# Which side chains suit an antibody against Omp10?

The antibody Fv covers a face of Omp10, an outer membrane lipoprotein from Rhizobiaceae, made of strands and the loops beside them. All structures here, and all judgments of whether binding rises, falls or holds, are computed rather than measured.

Target sequence: MKIKTSILLLATAAALSACQSSPGPRPLPTIASAPTVDGTWSDPNGLISTFSAGKFDTRTTDGSNAILASGTYVTQPNGVVEISLFSNLKKTTSRVNCRLAGTSQLNCTADSGTQFSLARRG

Starting antibody: VH: QITLKESGPTLVKPTQTLTLTCTFSGFGLSTSDVRYSWIRQPPGKALEWLASINWNDNKYNNPSLKSRLTVTKDTSKNQVVLTMTNMDPVDTATYYCARVTKIWEFSSNFMIWGQGTLVTVSS VL: DIQMTQSPSSLSTSVGDRVTITCRASQDIDNDLAWYQQKPGKAPKLLIYAASTRQSGVASRFSGSGSGTDFTFTISSLQPEDVATYFCQQSDSYPWTFGQGTKLEIK

Modelled complex:
């Protein structure tokens, strides 16, 4: 057994990985050198989408803050953000693939072929 | 802050062809799927959907009028055009264009309407 | 074609009253139902989409509910500015169709 038993903590994290999604302090994109999808985004229908820590939701802005859809996302090495979401309105799941256009626009394509864009809000 | 404005003749004679232009202005997200629709409302009557054109140039016409309707778009001019042949006095109505952006597979609404234009069909 | 039937055709009631308008679709439209307010000489204004989701900027006294074929629009406390005609509209299938409208007045 190699003395790099710091890996023992990583090996036990397999059982704990439901609460911790990454090994150790992974640098979050807190440096302004590489924009990420994380943050809040608005759409043309007046909904706010939030991406944070691999979790995603879309909420109304009518004061109720109702969750219309929620799910998870993963950013692929090629820059594609793959979103798996459940619609509270339709009671269905779907997949949406998005890509940043610059720092402030997110261009998305649903599995159905529907295309839409979001504007960064924060 | 996308706005829509209908333009075209306000008076046409029976049998003539009506051409209406919807001009949209204001900058929004330029790559969103959008659907432009034409809807009319005869005086004192219910709204009637006429035709739609999607971002990918797919077109849908009301079957009761389908042979009379042509819808096209020119995104470089920010315009959607309705052509309606063989106009009749019963086609007198306020004609609206409307824009819907489909988001997340779960919303499809008439979100933005033009102010409408009254078209009178009479000799 | 999907027929949309509203009830009532007209309604006269008092400021502060609860208003209920129903819309019935001739076949299952899931929740693809919108409610519009239209004042004389104006374009329709979207209030509710997806049967129950309030459009941004719409007052909280407006609400919608239902799915399938039976839908309800509610004004919890009628205000003077709510005098208008209200329409439902289905977007489940082409041709998109509208209810005949409910004319709302204050006594």
């Amino acid at each position: 057994m190699k003395i790099k038993t710091s890996i023992l903590l990583l090996a036990t994290a397999a059982a704990l990985s439901a609460c911790q999604s990454s090994p150790g302090p992974r640098p979050l994109p807190t440096i302004a050198s590489a924009p990420t999808v994380d943050g809040t985004w608005s759409d043309p229908n007046g909904l706010i989408s939030t991406f944070s820590a691999g979790k995603f939701d879309t909420r109304t802005t009518d004061g109720s803050n109702a969750i219309l859809a929620s799910g998870t996302y993963v950013t692929q090495p090629n820059g594609v953000v793959e979103i798996s979401l459940f619609s509270n309105l339709k009671k269905t799941t779907s997949r949406v693939n998005c890509r940043l256009a610059g720092t402030s626009q997110l261009n998305c394509t649903a599995d159905s072929g529907t295309q839409f864009s979001l504007a960064r809000r924060g | 802050q996308i706005t829509l404005k209908e333009s075209g003749p306000t008076l046409v004679k029976p049998t003539q062809t009506l051409t209406l232009t919807c001009t949209f202005s204001g900058f929004g997200l330029s790559t969103s799927d959008v659907r432009y629709s034409w809807i009319r409302q005869p005086p004192g009557k219910a709204l009637e959907w006429l035709a739609s054109i999607n971002w990918n140039d797919n077109k849908y016409n009301n079957p009761s009028l389908k042979s009379r309707l042509t819808v096209t778009k020119d995104t470089s001019k920010n315009q959607v055009v309705l052509t309606m042949t063989n106009m009749d006095p019963v086609d007198t109505a306020t004609y609206y264009c409307a824009r819907v952006t489909k988001i997340w597979e779960f919303s499809s609404n008439f979100m933005i309407w033009g102010q409408g234009t009254l078209v009178t069909v009479s000799s | 074609d999907i027929q949309m039937t509203q009830s009532p055709s007209s309604l006269s009631t008092s400021v502060g009253d609860r208003v209920t308008i129903t819309c019935r679709a001739s076949q299952d439209i899931d929740n693809d139902l919108a409610w519009y307010q239209q004042k004389p000489g104006k374009a329709p204004k979207l209030l509710i989409y997806a049967a129950s989701t309030r459009q941004s900027g719409v007052a909280s006294r407006f609400s919608g509910s239902g799915s399938g074929t039976d839908f309800t629009f509610t004004i919890s406390s009628l205000q003077p500015e709510d005098v208008a005609t209200y329409f439902c509209q289905q977007s489940d299938s082409y041709p998109w169709t509208f209810g005949q409208g409910t004319k709302l007045e204050i006594k």

Numbering is sequential along each chain, and residues without a heavy-chain or light-chain label belong to the target. Each variant is compared with the parent sequence, the best design so far, and only improvements are carried forward.

## 1. Heavy-chain D33S/S107N

Is predicted binding up, down or flat after heavy-chain D33S/S107N?

Down. Heavy-chain Asp33 lay against Thr114 and Gln115, and heavy-chain Ser107 hydrogen-bonded to Asn45. The variant cannot be placed reliably, so its contacts offer no explanation.

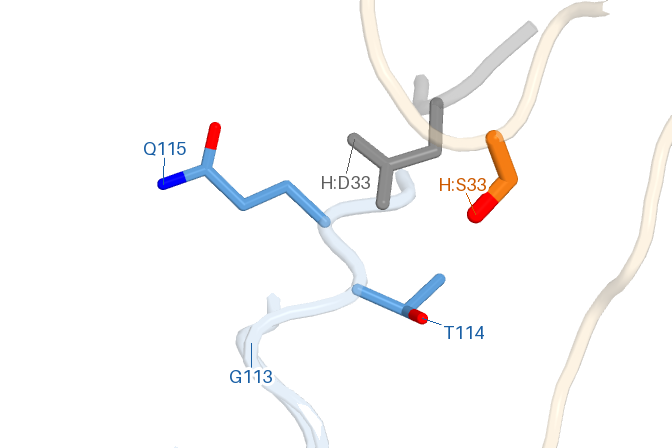
Heavy-chain D33S near Thr114 and Gln115, with the old side chain gray, the new one orange and target residues blue. Here and below, any dashes link polar atoms that lie close in one sampled model; the text counts only contacts that most of the models share.

## 2. Heavy-chain L29S/light-chain R54H

Does heavy-chain L29S/light-chain R54H favour binding or disfavour it?

It is predicted to disfavour it. Heavy-chain Leu29 touched Pro44, Ser117 and Leu118, while light-chain Arg54 formed a salt bridge with Asp62. No dependable pose emerges, but losing either hydrophobic bulk or positive charge could matter.

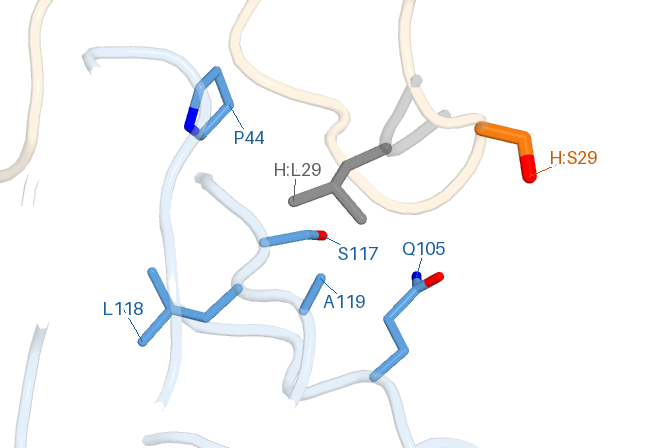
Heavy-chain L29S, overlaid on the earlier pose, near Pro44, Ser117 and Leu118.

## 3. Heavy-chain D33S/F106I

Would heavy-chain D33S/F106I make a stronger or weaker binder?

Stronger, by prediction. Heavy-chain Ser33 keeps the backbone hydrogen bond to Gln115, and heavy-chain Ile106 retains Leu68 and Leu89 while releasing Ala69 and Ser87. The pose shifts, and heavy-chain Trp104 gains a hydrogen bond to Ser49. Neither mutation can be credited alone, and both enter the parent sequence.

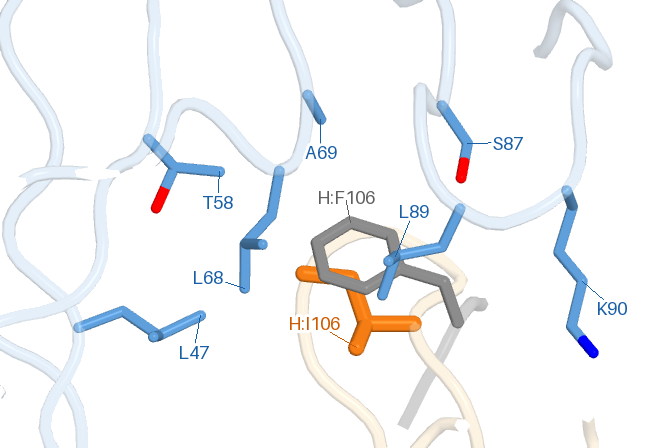
Heavy-chain F106I near Leu68, Ala69, Ser87 and Leu89.

## 4. Heavy-chain F110I

Is predicted binding lower or higher after heavy-chain F110I?

Much lower. The phenylalanine had no consistent target contact, whereas the isoleucine meets Asn45. Heavy-chain Thr101 loses its backbone hydrogen bond to that residue, but the contacts do not readily explain so large a drop.

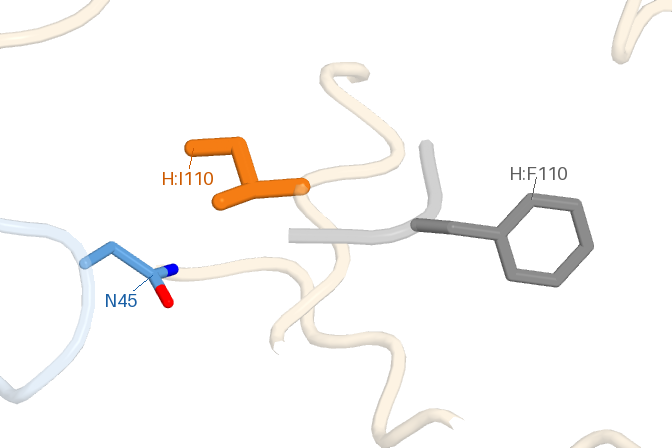
Heavy-chain F110I beside Asn45, with the old binder overlaid on the new pose.

## 5. Light-chain N31T

What verdict describes the predicted effect of light-chain N31T on binding?

Decline. The asparagine hydrogen-bonded to the backbone of Leu89, which the threonine only grazes. The shorter, branched side chain may fit this loop less well.

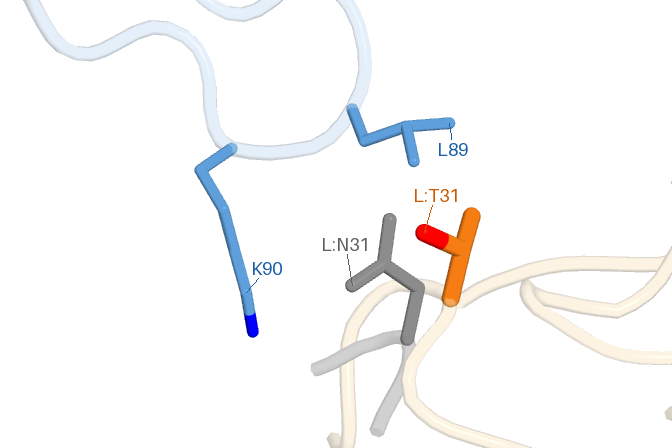
Light-chain N31T beside Leu89 and Lys90.

## 6. Heavy-chain W104F/light-chain T53I

Should heavy-chain W104F/light-chain T53I worry or reassure a designer?

Worry, as binding is predicted to worsen. Heavy-chain Phe104 keeps much of the tryptophan's hydrophobic surroundings but loses Phe51, Thr58, Ile83 and the hydrogen bond to Ser49. Light-chain Ile53 adds Leu89 to its Leu68 contact. The smaller ring may be responsible, though it is not tested alone.

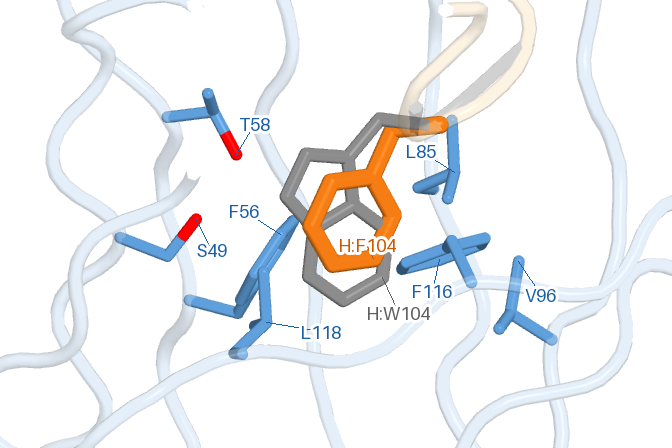
Heavy-chain W104F among Ser49, Phe56, Leu85 and Phe116.

## 7. Heavy-chain E105V/F110I

Does heavy-chain E105V/F110I send predicted binding up or down, or leave it flat?

Up. Heavy-chain Glu105 hydrogen-bonded to Ser112 but sat near the similarly charged Asp111, whereas valine rests against Thr58 and Ala69. Heavy-chain Ile110 again meets Asn45. Since that mutation hurt alone, the valine probably drives the gain, perhaps by trading repulsion for packing. Both join the parent sequence.

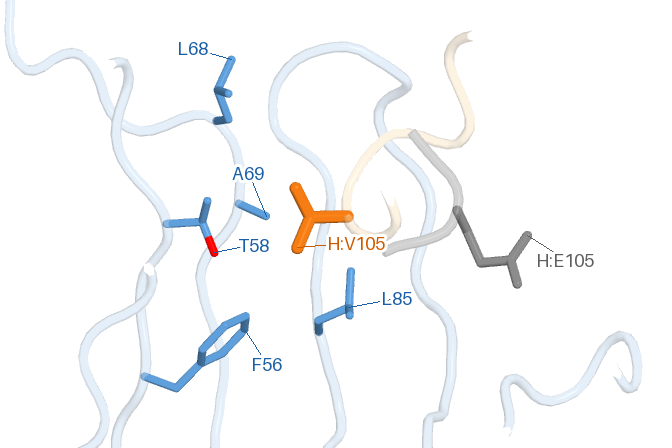
Heavy-chain E105V near Phe56, Thr58 and Ala69, with the old binder overlaid on the new pose.

## 8. Heavy-chain L29I/light-chain T53M

Is modelled binding favoured or disfavoured by heavy-chain L29I/light-chain T53M?

Neither, it seems. Heavy-chain Ile29 keeps Leu118 and Ala119 while exchanging Pro44 for Gln105 and Ser117. Light-chain Met53 settles against Thr60 and Leu68, which threonine only brushed. The parent sequence stays.

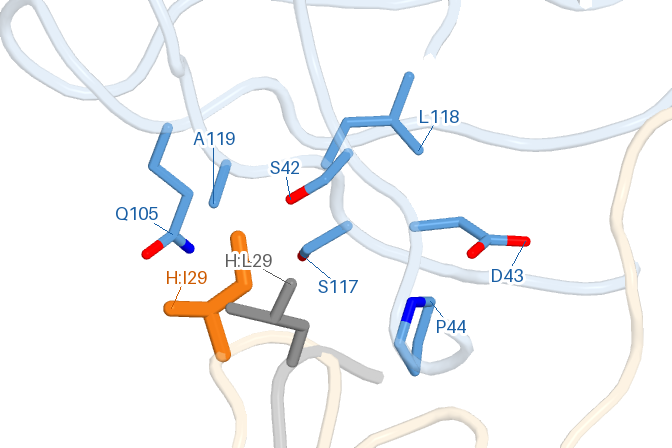
Heavy-chain L29I near Pro44, Leu118 and Ala119.

## 9. Heavy-chain S30Y

With heavy-chain S30Y, would you expect a stronger or weaker binder?

Far stronger, as modelled. Serine scarcely reached Ser117, but tyrosine lies against Gln115 and Phe116 and pairs its backbone with that of Ser117. Heavy-chain Ser32 gains a backbone hydrogen bond to Gln115, so the ring may help seat the loop along this strand. Heavy-chain Trp104 also gains a hydrogen bond to Asp43. The mutation is kept.

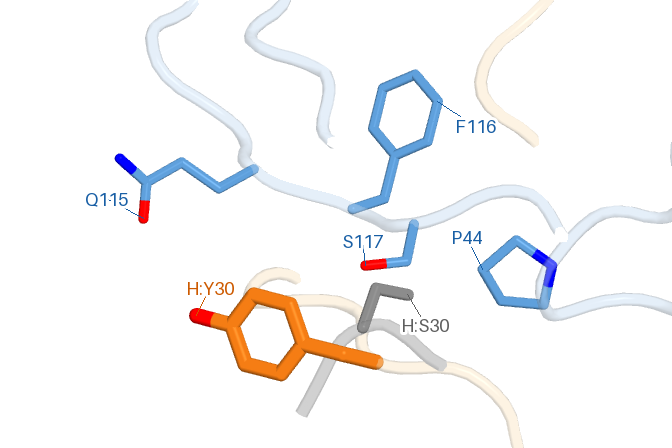
Heavy-chain S30Y beside Gln115, Phe116 and Ser117.

## 10. Heavy-chain Y30R/light-chain R54P

Does heavy-chain Y30R/light-chain R54P leave computed binding lower or higher?

Much lower. Heavy-chain Arg30 keeps the Ser117 backbone pairing and hydrogen-bonds to Gln115, but the aromatic packing disappears. Light-chain Pro54 touches Asp62 without the former salt bridge. Either loss could contribute.

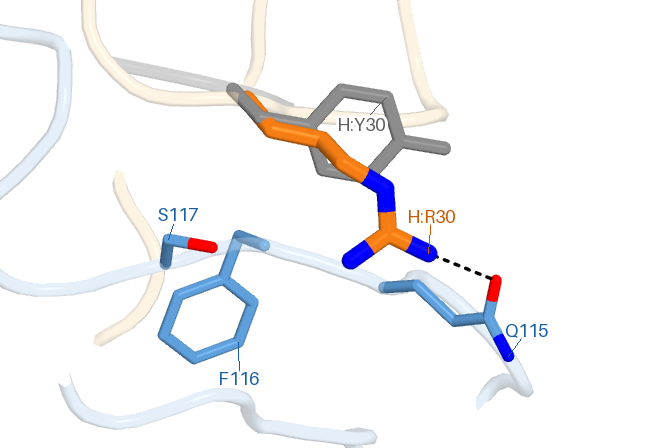
Heavy-chain Y30R beside Gln115, Phe116 and Ser117.

## 11. Heavy-chain Y30S/N54D

In brief, what is the predicted consequence of heavy-chain Y30S/N54D for binding?

Steep decline. Heavy-chain Ser30 retains a backbone hydrogen bond to Ser117 but loses the packing against Gln115 and Phe116. Heavy-chain position 54 has no consistent target contact before or after, so removing the tyrosine is the likelier cause.

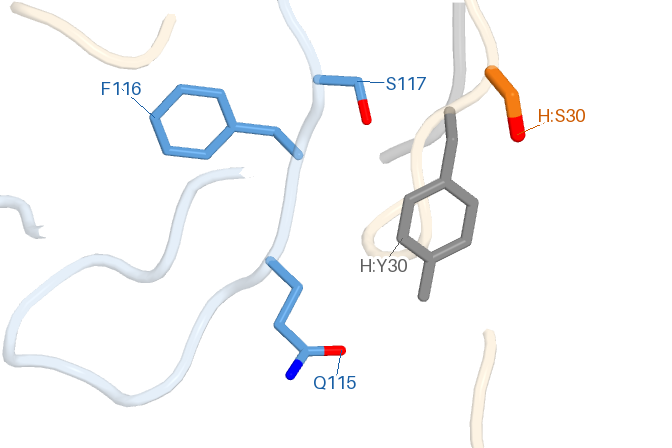
Heavy-chain Y30S beside Gln115, Phe116 and Ser117.

## 12. Heavy-chain W104I/light-chain Q55N

Is heavy-chain W104I/light-chain Q55N grounds for concern or for hope?

Concern, since predicted binding falls sharply. Heavy-chain Ile104 touches Thr114 and Phe116, giving up Asp43, Phe56, Leu85, Val96 and Leu118, and the pose shifts. Light-chain position 55 merely trades a glancing contact with Asp62 for one with Asn45, which points to the missing tryptophan.

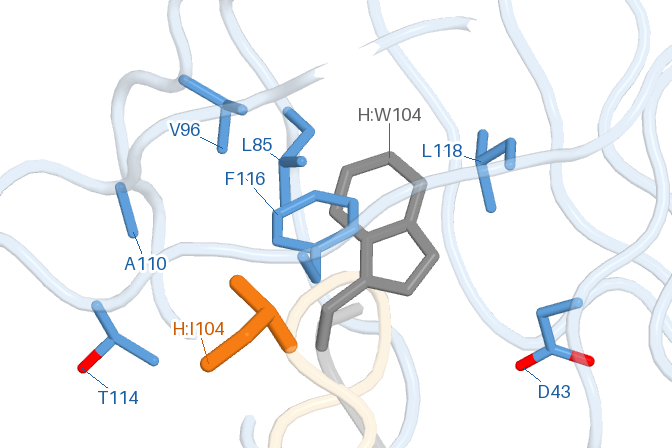
Heavy-chain W104I near Val96, Thr114, Phe116 and Leu118.

## 13. Light-chain N31T

On the current parent sequence, is predicted binding up, down or flat after light-chain N31T?

Down. Both asparagine and threonine lie against Leu89 here, so local contacts do not explain it. Elsewhere, heavy-chain Trp104 loses its hydrogen bond to Asp43.

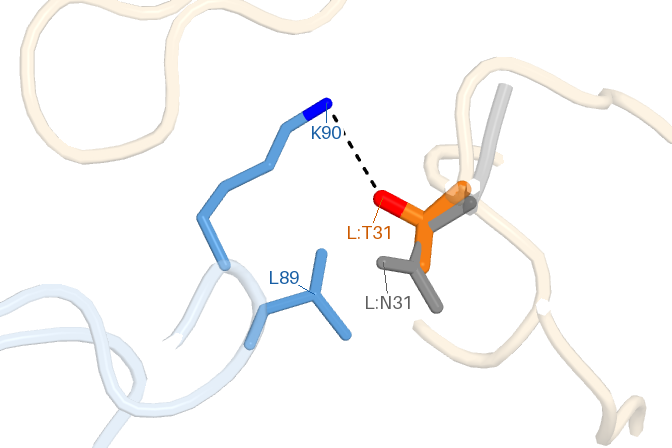
Light-chain N31T near Leu89 and Lys90.

## 14. Light-chain D32N

Does light-chain D32N favour or disfavour predicted binding?

Apparently neither. A hydrogen bond to Lys90 replaces the salt bridge, suggesting that a neutral polar partner suffices here. The parent sequence keeps its aspartate.

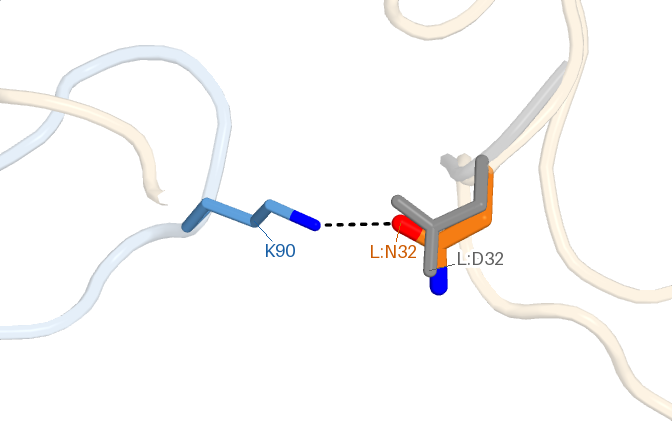
Light-chain D32N beside Lys90.

## 15. Heavy-chain V105S/light-chain T53H

Would you call heavy-chain V105S/light-chain T53H a stronger or weaker binder?

Far weaker, by prediction. Heavy-chain Ser105 hydrogen-bonds to Thr58 but loses the valine's contacts with Phe56 and Ala69. Light-chain His53 presses against Thr60, Leu68 and Leu89, where threonine made little contact. Lost hydrophobic packing is a plausible cause, though the histidine may contribute.

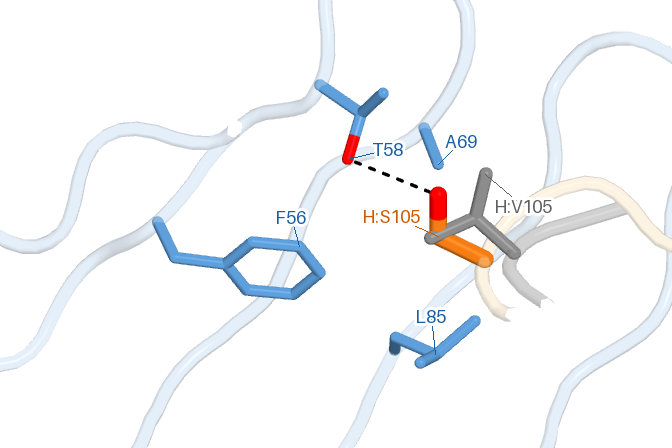
Heavy-chain V105S near Phe56, Thr58 and Ala69.

## 16. Heavy-chain T31H/T101L

Is modelled binding lower or higher with heavy-chain T31H/T101L?

Much lower. Heavy-chain His31 loses contact with Pro44, and heavy-chain Leu101 only skims that proline, giving up the threonine's hydrogen bond to Asn45. Heavy-chain Tyr30 also loses its packing and backbone pairing, suggesting wider disruption.

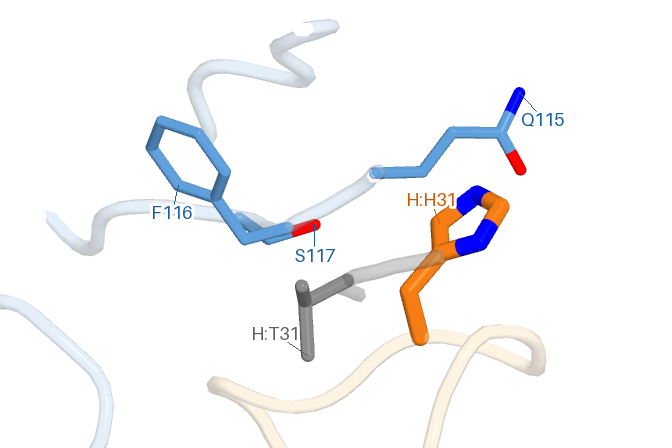
Heavy-chain T31H with Gln115, Phe116 and Ser117, the old binder overlaid on the new pose.

## 17. Heavy-chain S33T/I106L

How would you sum up the predicted effect of heavy-chain S33T/I106L on binding?

Sharp decline. Heavy-chain Thr33 engages Thr114 and Gln115, where serine only brushed Thr114, and heavy-chain Leu106 adds Leu68 to Leu89. However, heavy-chain Tyr30 loses its hold on Gln115, Phe116 and Ser117, which may outweigh those gains.

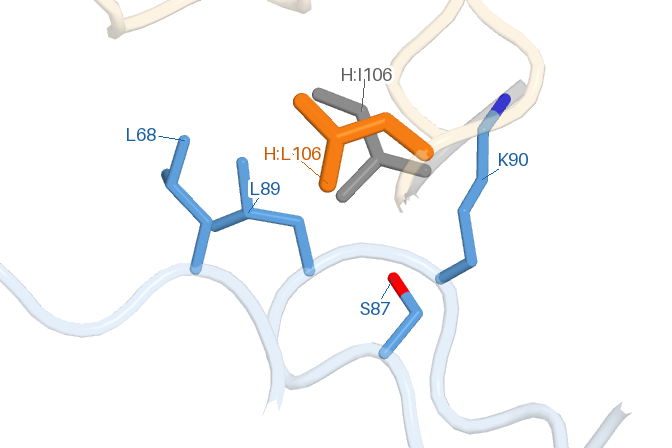
Heavy-chain I106L near Leu68 and Leu89.

## Which design comes out best?

Variant 9, carrying heavy-chain S30Y/D33S/E105V/F106I/F110I, is predicted to bind far better than the start, with a confidently modelled interface.

Its sequence: VH: QITLKESGPTLVKPTQTLTLTCTFSGFGLYTSSVRYSWIRQPPGKALEWLASINWNDNKYNNPSLKSRLTVTKDTSKNQVVLTMTNMDPVDTATYYCARVTKIWVISSNIMIWGQGTLVTVSS VL: DIQMTQSPSSLSTSVGDRVTITCRASQDIDNDLAWYQQKPGKAPKLLIYAASTRQSGVASRFSGSGSGTDFTFTISSLQPEDVATYFCQQSDSYPWTFGQGTKLEIK

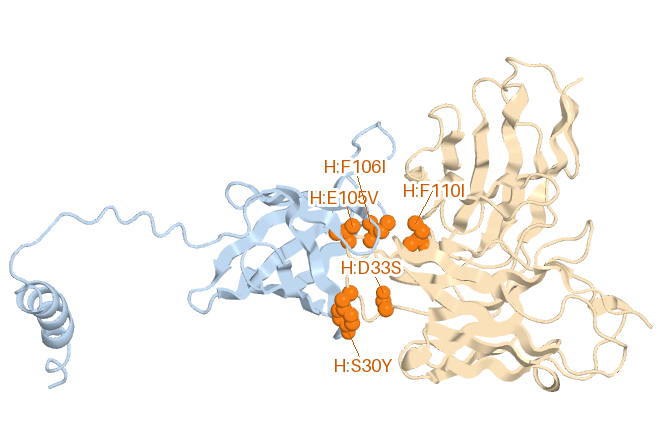
The final complex, with the target pale blue, the binder pale orange and side chains that differ from the start as orange spheres.

## What does this target want from a binder?

The predictions favour tyrosine at heavy-chain position 30, lying against Gln115 and Phe116 while its loop pairs with that strand. They also favour tryptophan at heavy-chain 104 among Phe56, Leu85, Val96, Phe116 and Leu118, followed by a compact hydrophobic valine at 105 and isoleucine at 106, although this evidence comes from paired mutations.

Around that core, the preferred design sets heavy-chain Leu29 against Leu118, heavy-chain Thr101 against Asn45, light-chain Asn31 against Leu89 and light-chain Arg54 against Asp62. Light-chain Asp30 and Asp32 form salt bridges with Lys90, though asparagine serves about as well at light-chain 32.

The predictions argue against removing the heavy-chain 30 ring, shrinking heavy-chain 104, putting glutamate or serine at heavy-chain 105, using threonine at light-chain 31, or making heavy-chain F110I alone. Extra local contacts appear to be a poor trade when heavy-chain Tyr30 loses its grip.